Engineer: The target is NsrR, a bacterial helix-turn-helix transcriptional regulator, and the design is a 74-residue minibinder.

Target: MNLTRFTDYSLRVLLYVATQSDNRLANIQEIATVYGISNHHLVKIVHKLGNLGLLETVRGRHGGIRLAIRPEDINVGWVVRQTEENWNIVECFDEENGFCILNPACRLKNILAKALQAYLAELDHYTLADLIINRETLQELLSSGIKES

Starting design: QPPSALDSLRRFLYEEGYAGMADGFADVYRQVQEQGEAEVFPDLDENDEDDADFLAFFRRMSAEGRAVYEREQQ

This is the structural model for those sequences.
Amino acid sequence: MNLTRFTDYSLRVLLYVATQSDNRLANIQEIATVYGISNHHLVKIVHKLGNLGLLETVRGRHGGIRLAIRPEDINVGWVVRQTEENWNIVECFDEENGFCILNPACRLKNILAKALQAYLAELDHYTLADLIINRETLQELLSSGIKES
Amino acid sequence: QPPSALDSLRRFLYEEGYAGMADGFADVYRQVQEQGEAEVFPDLDENDEDDADFLAFFRRMSAEGRAVYEREQQ
């Protein structure tokens, strides 16, 4: 089971912005350079995270992007749920396009649903603040500008 | 020379509170003008609610930037 590229990059954007020095504003050009993520992915991601109330933009020539709320108030499991489209890890989870003759009585489907709930419940235990406990180390790695080391 | 449509869009985004994405957005706008939306955004599905919302945002900002450009050409 893989998180989508959109969710992966959304979490990376939040990590980057959260690790910046106090009051330093980020921009997508920096994020693109650090992670090797294209501008067309990042404009979509920043737009979505803004709609979710996680990022805000500061106007003007010296403007940029910062967290709209505190890192301790940003739940990882919540972010993942907002940025993933569906959880159809098997065909029978897809209510519109999935078919399985066993579906009304399928114990395997129920076991997999419980496993998915456990996965999401574990993420619900963490905030963005928990992810940046090692902020200084993260800052050093991000400042190096090494995209693939 | 007068400002380009790209310059007008970038300035519009800076002034309207999108400074953190203005340069990146302008780059994407240029790519769309050169290659088309489908080529730049091959994975977007207009039937998906989030993708449709993003496309509406992208098209609206692009149109507002063009409107600024056109006013500056008077």
């Amino acid at each position: 089971m893989n998180l989508t590229r959109f969710t992966d990059y959304s979490l990376r954007v939040l990590l980057y912005v959260a690790t910046q020095s106090d009051n330093r504003l980020a921009n997508i050009q920096e994020i693109a350079t650090v992670y090797g993520i294209s501008n067309h992915h990042l404009v979509k991601i920043v737009h979505k995270l803004g709609n979710l109330g996680l990022l805000e933009t500061v106007r003007g020539r010296h403007g940029g992007i910062r967290l709209a709320i505190r890192p301790e108030d940003i739940n990882v499991g919540w972010v993942v749920r907002q940025t993933e489209e569906n959880w159809n890890i098997v065909e029978c989870f897809d209510e519109e396009n999935g078919f399985c003759i066993l579906n009304p009585a399928c114990r395997l489907k129920n076991i997999l649903a419980k496993a998915l709930q456990a996965y999401l419940a574990e993420l619900d235990h963490y905030t963005l603040a928990d992810l940046i406990i090692n902020r200084e180390t993260l800052q050093e790695l991000l400042s190096s500008g090494i995209k693939e080391s | 020379q007068p400002p380009s449509a790209l310059d007008s869009l970038r300035r519009f985004l800076y002034e309207e509170g999108y400074a953190g994405m203005a340069d990146g957005f302008a780059d994407v706008y240029r790519q769309v003008q050169e290659q088309g939306e489908a080529e730049v955004f091959p994975d977007l599905d207009e039937n998906d609610e989030d993708d449709a919302d993003f496309l509406a945002f992208f098209r609206r900002m692009s149109a507002e930037g063009r409107a600024v450009y056109e006013r500056e050409q008077q």

How does it sit?

Analyst: Every structure and outcome here is a computed prediction, not a measurement. The binder's second and third helices, with the loop between them, cover the target helix running from Asn39 to Asn51. Binder Phe25, Val28, Phe41, Phe54 and Phe57 pack there, while Asp50 and Asp51 form salt bridges with target Lys48 and Lys44. The loop after the binder's first helix reaches target Ile28, Val46 and Gly63. This design is the first template, the best so far, against which a variant is compared.

Engineer: Does Gly24Glu weaken or strengthen predicted binding?

Analyst: It weakens it. Gly24, in the binder's second helix, only grazes target Ile28, Gln29, Asn39 and Val43. Glutamate packs against the first three and hydrogen-bonds to the Gln29 backbone. Those added contacts don't explain the loss, though confining a charge in a tight space may cost more than they return.

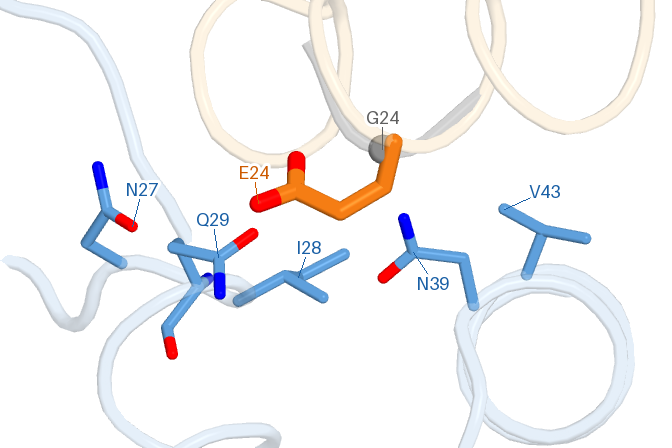
Gly24Glu near target Ile28, Gln29, Asn39 and Val43, with the old side chain gray, the new one orange and target residues blue. The close-ups each come from a single predicted structure, whose polar contacts are dashed; the text goes by what most predictions agree on, which may be fewer bonds.

Engineer: Would Phe25Tyr/Phe41Glu be a gain or a loss?

Analyst: A large predicted loss, with no reliable pose. In the template, second-helix Phe25 rests on target Val43, and loop residue Phe41 on target His40. Both substitutions make nonpolar contacts more polar, and either could be responsible.

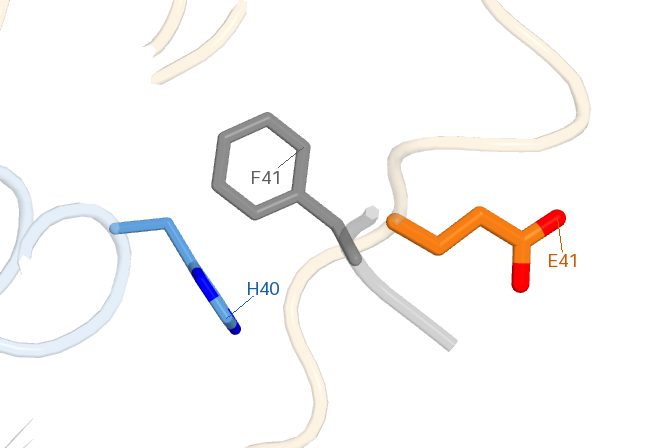
Phe41Glu beside target His40.

Engineer: Does Tyr14Trp/Tyr18Met/Val28Ile/Phe57Tyr tend to improve or spoil binding?

Analyst: It tends to spoil it in the predictions, leaving the placement uncertain. The binder's two tyrosines have only glancing contacts, but Val28 nestles against target Asn39, His40 and Val43, and Phe57 lies on target His47. Extra bulk might crowd those sites, though no substitution is isolated.

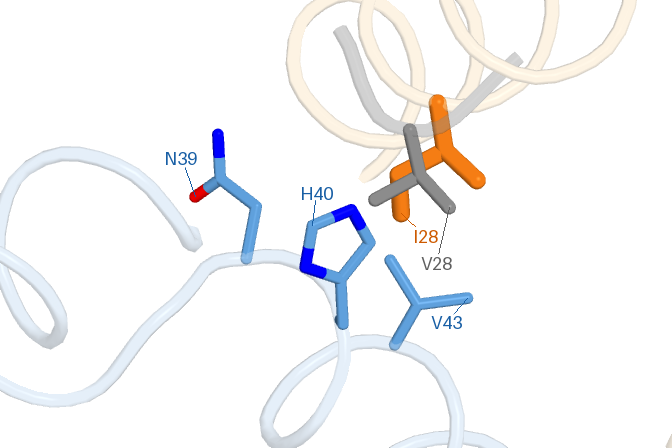
Val28Ile with target Asn39, His40 and Val43.

Engineer: Assume Asp51Leu is introduced. Is binding predicted to drop?

Analyst: Yes, it's predicted to drop, and no dependable pose emerges. Asp51, in the binder's third helix, pairs with target Lys44. Leucine cannot form that salt bridge, which suggests that the negative charge matters here.

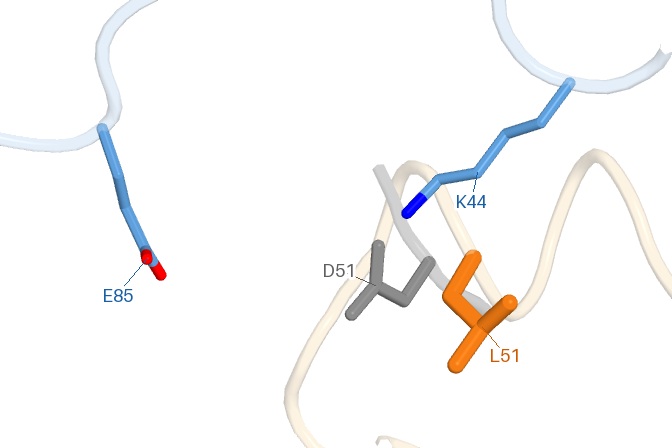
Asp51Leu near target Lys44 and Glu85.

Engineer: Does Glu15Ser strengthen or weaken modelled binding?

Analyst: Neither; it's steady. Glu15, in the binder's first helix, has no lasting target contact. The serine variant gains a backbone hydrogen bond to target Arg59, but binder Val28 loses its packing on target Val43. The two may offset each other, and the template stays.

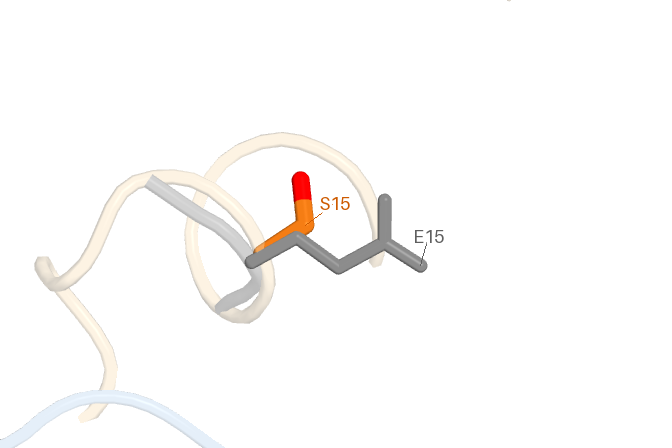
Glu15Ser, with no target residue close enough to be drawn.

Engineer: Would Tyr14Asn/Gly20Glu/Phe54Tyr/Phe57Met be a gain or a loss?

Analyst: A heavy predicted loss, without a trustworthy pose. Binder Gly20 makes a backbone-to-backbone hydrogen bond with target Ile28, a close approach that may leave no room for glutamate. Binder Phe54 spans target Val43, Lys44 and His47, and Phe57 also covers His47. With so much disturbed, the cause remains open.

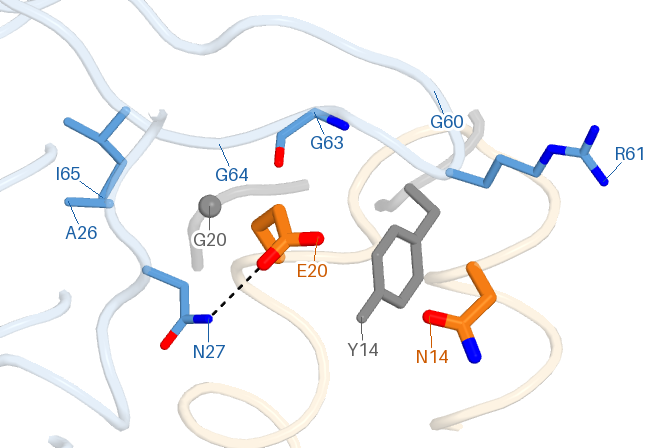
Gly20Glu and Tyr14Asn near target Ala26, Asn27, Gly60 and Arg61.

Engineer: Is Tyr18Phe/Asp43Leu expected to improve binding or spoil it?

Analyst: To spoil it. Both are binder loop positions. Residue 18 skims target Thr57 with either ring, and residue 43 has no consistent contact either way. Binder Val28 loses its packing on target Val43, but that also happens with the neutral Glu15Ser, so the contacts offer little explanation.

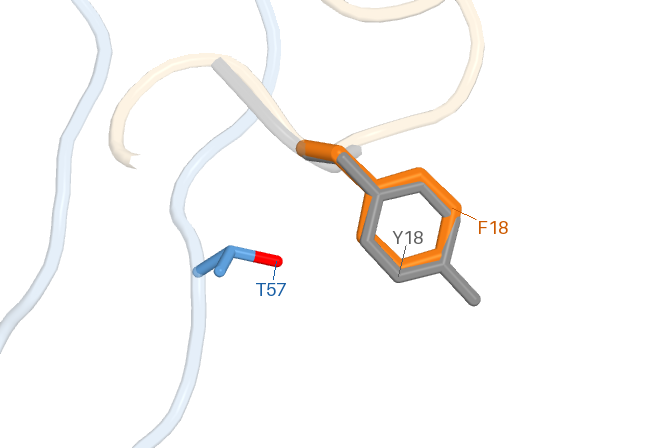
Tyr18Phe beside target Thr57.

Engineer: Suppose Ala19Thr/Gly20His goes in. Does predicted binding fall?

Analyst: Yes, it falls, and the pose is in doubt. In the template, Ala19 sits against target Gly63, while Gly20 bonds to the backbone of target Ile28. Both side chains grow where the binder's loop runs close to the target, so crowding is plausible.

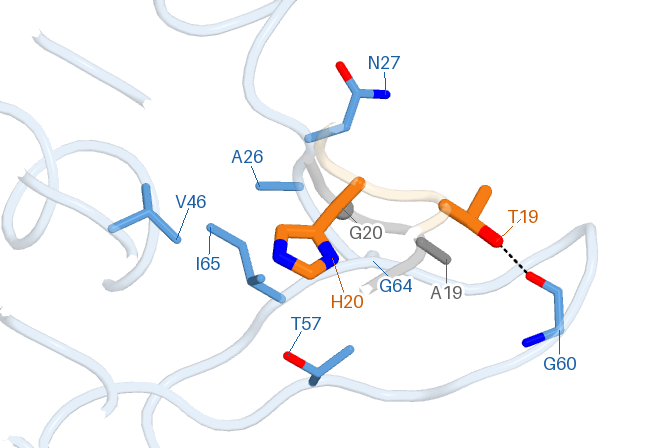
Gly20His and Ala19Thr near target Ala26, Asn27, Gly64 and Ile65.

Engineer: Does Glu15Val/Asp27Trp/Asp43Asn/Leu44Val weaken or strengthen binding?

Analyst: It weakens predicted binding sharply, with no convincing placement. Binder Asp27 normally hydrogen-bonds to target Asn39, which a bulky indole is unlikely to reproduce. Binder Leu44 leans on target Lys44, and valine has less reach. The other two positions make no regular contact, but none can be singled out.

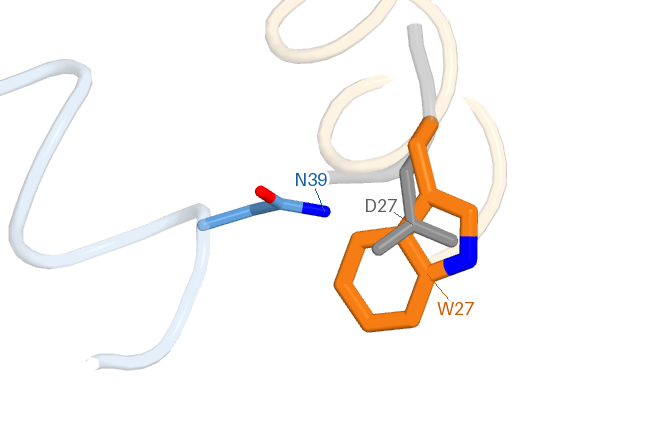
Asp27Trp beside target Asn39.

Engineer: Would Ala19Val/Val40Leu/Asp50Glu/Phe57Arg come out as a gain or a loss?

Analyst: A large loss in the model, and the pose is unresolved. The original residues touch target Gly63, His40, Lys48 and His47, respectively. Three side chains lengthen or widen, and an aromatic ring gives way to a positive charge near a lysine-bearing target helix. Any of these might hurt.

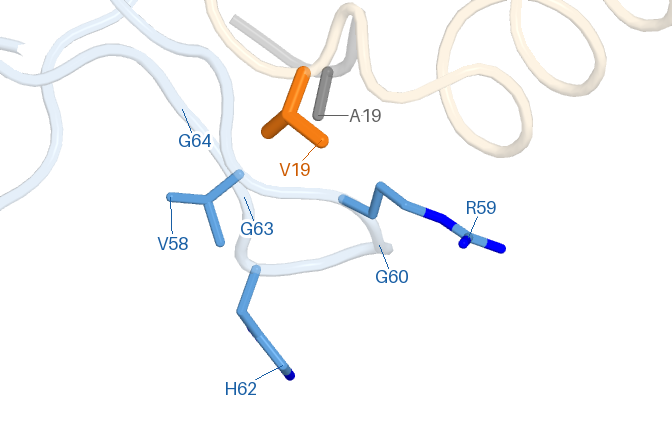
Ala19Val, with the variant laid onto the earlier design's pose, near target Val58, Gly60, Gly63 and Gly64.

Engineer: Does Asp27Gln/Asp48His tend to improve or spoil predicted binding?

Analyst: It seems to do neither, so the template stands. Glutamine keeps the second helix's hydrogen bond to target Asn39, suggesting that this contact needs polarity more than charge. In the binder's loop, Asp48 lies near the like-charged target Glu85. Histidine removes that pairing but finds no stable contact.

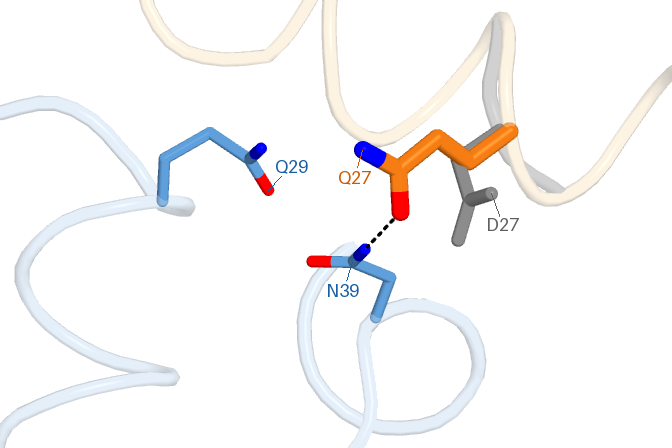
Asp27Gln near target Gln29 and Asn39.

Engineer: Assume Val40Tyr is introduced. Is binding predicted to drop?

Analyst: Yes, it's predicted to drop, with no well-defined pose. Val40, in the loop between the binder's second and third helices, tucks against target His40. Tyrosine can stack with histidine in principle, but may be too large for this spot.

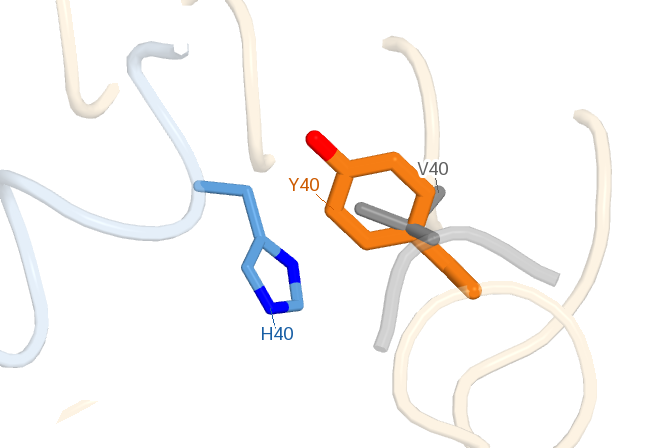
Val40Tyr beside target His40.

Engineer: Does Asp48Glu weaken or strengthen expected binding?

Analyst: Neither; it holds level and isn't adopted. The longer binder side chain no longer stays near target Glu85 and gains no partner. As in the variant with histidine here, relieving the apparent repulsion brings no clear benefit, so it is probably minor.

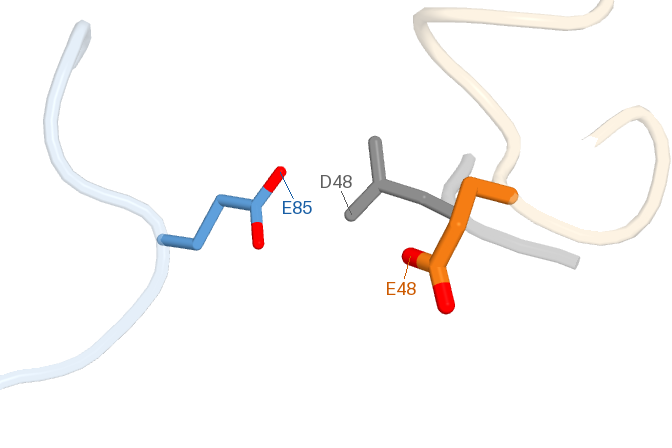
Asp48Glu near target Glu85.

Engineer: Would Tyr14Glu be a gain or a loss?

Analyst: A predicted gain, and it becomes the template. Tyr14, in the binder's first helix, only brushes target Gly60 and Arg61. With glutamate, the backbone hydrogen-bonds to that of Gly60. Dropping the ring may let the chains approach, and a negative charge may suit this arginine-bearing target loop, although no salt bridge appears.

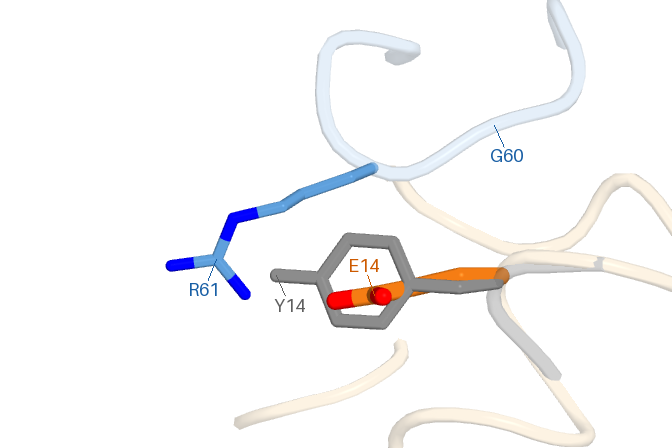
Tyr14Glu beside target Gly60 and Arg61.

Engineer: Does Ala19Gly/Ala38Pro/Phe57Trp/Arg66Gln tend to improve or spoil binding?

Analyst: It tends to improve it in the predictions, and all four enter the template. Binder Trp57 reaches target Val43 as well as His47, plausibly through its broader ring. Gly19 trades packing on target Gly63 for light contacts along the Thr57 to Gly64 stretch. Binder Glu14 now packs on target Gly60, and Met21 on target Val43. Positions 38 and 66 have no persistent contact before or after, and the credit cannot be divided.

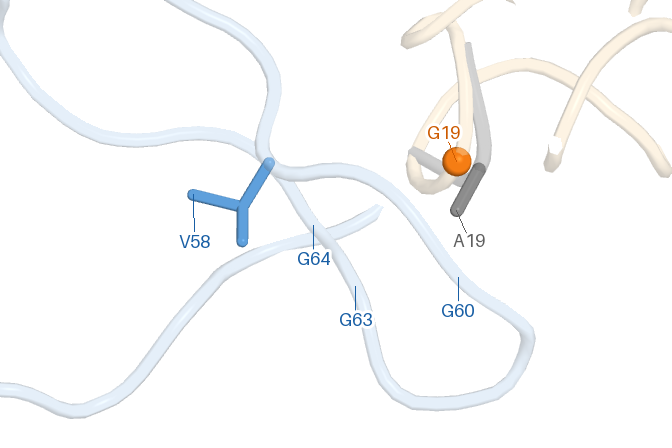
Ala19Gly near target Val58, Gly60, Gly63 and Gly64.

Engineer: Suppose Gly24Ala/Asp53Glu is introduced. Is binding predicted to drop?

Analyst: No, it's predicted to rise, and both are carried forward. Alanine turns glancing contacts with target Ile28 and Asn39 into packing. Its methyl may fit where glutamate is excessive, and it favors a helix. Third-helix Glu53 keeps the hydrogen bonds to target His47 and Asn51 and adds packing on His47, while binder Asp50 stops packing on target Lys48. Either substitution could supply the gain.

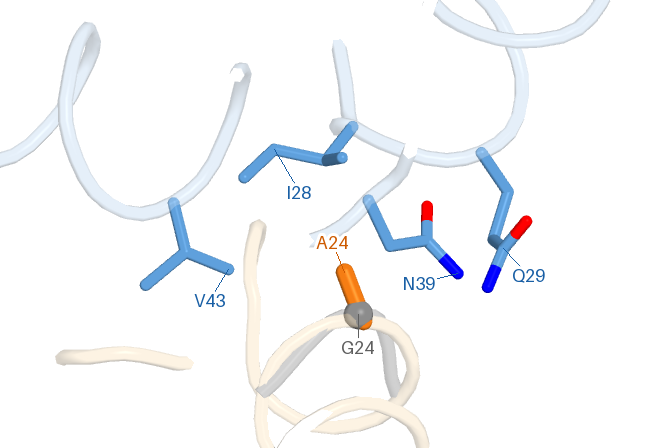
Gly24Ala with target Ile28, Gln29, Asn39 and Val43.

Engineer: Does Ala24Asn/Phe25Trp weaken or strengthen predicted binding?

Analyst: It weakens it greatly, and no credible pose remains. Binder Ala24 fits against target Ile28 and Asn39, while Phe25 by now only grazes target Val43. Enlarging both neighbors may crowd the second helix, but this pair alone cannot show which matters.

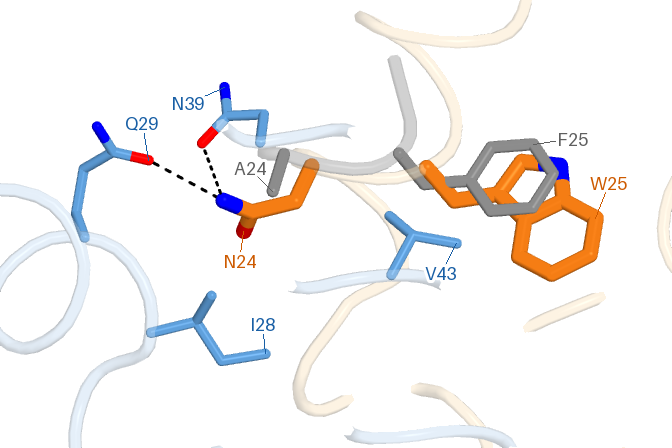
Ala24Asn and Phe25Trp near target Ile28, Gln29, Asn39 and Val43.

Engineer: Would Phe25Trp alone be a gain or a loss?

Analyst: A large predicted loss. Tryptophan skims target Val43 just as phenylalanine does, so the contacts don't account for it; the bigger ring might disturb the binder's own packing. It could be enough to explain the previous result, leaving the effect of binder Asn24 unknown.

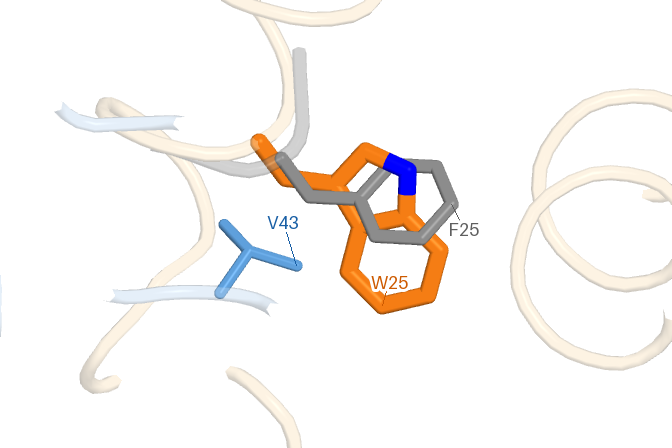
Phe25Trp beside target Val43.

Engineer: Is Glu16Met/Glu53Lys expected to improve or spoil binding?

Analyst: To spoil it badly, and the binder takes a different pose. First-helix Glu16 lightly touches target Arg59, and Glu53 engages target His47 and Asn51. Neither replacement keeps a regular contact. Reversing the charge at binder position 53, near target Lys48, is a plausible cause, but it isn't isolated.

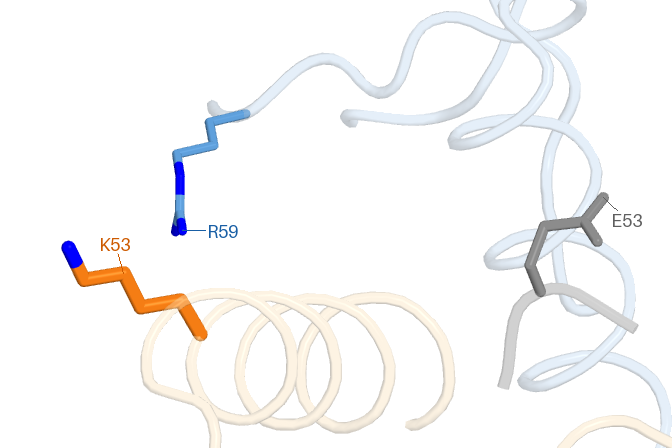
Glu53Lys, with the old binder laid onto the new pose and target Arg59 drawn.

Engineer: Which design is best overall?

Analyst: The one carrying Tyr14Glu/Ala19Gly/Gly24Ala/Ala38Pro/Asp53Glu/Phe57Trp/Arg66Gln. Its predicted binding is far better than the starting design's, and its interface is modelled with confidence.

Final design: QPPSALDSLRRFLEEEGYGGMADAFADVYRQVQEQGEPEVFPDLDENDEDDAEFLAWFRRMSAEGQAVYEREQQ

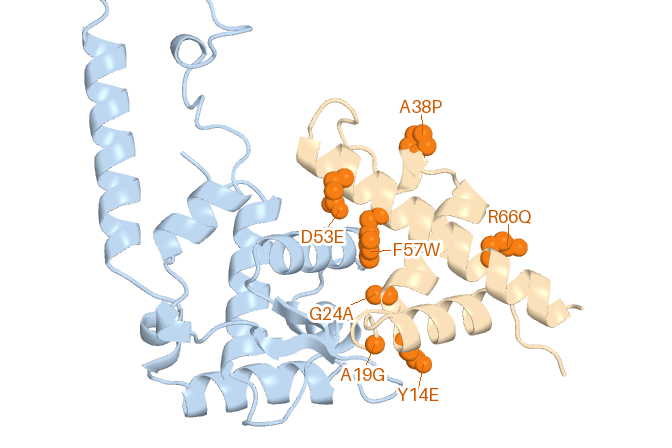
The whole final complex, with the target pale blue, the binder pale orange and side chains that differ from the start as orange spheres.

Engineer: What does this target want from a binder?

Analyst: The predictions favor nonpolar cover for its helix: binder Phe54 and Trp57 over target Val43 and His47, binder Val28, Val40 and Phe41 around target His40, and binder Leu44 against target Lys44. Acidic residues border that patch, with binder Asp50 and Asp51 meeting target Lys48 and Lys44, and Glu53 bonding to target His47 and Asn51. Binder position 27 appears to need only a polar partner for target Asn39.

They also favor close backbone contact, with binder Glu14, Glu15, Gly17 and Gly20 hydrogen-bonding to target Gly60, Arg59, Thr57 and Ile28, respectively. Small residues seem to suit binder positions 19, 20 and 24, while Met21 supplies nonpolar packing on target Ile28 and Val46.

The clearest things to avoid in the binder, each lowering predicted binding on its own, are glutamate at 24, tryptophan at 25, tyrosine at 40 and leucine at 51. Bulk at 19 or 20 and positive charge at 53 or 57 also look unfavorable, though that evidence comes only from combined substitutions.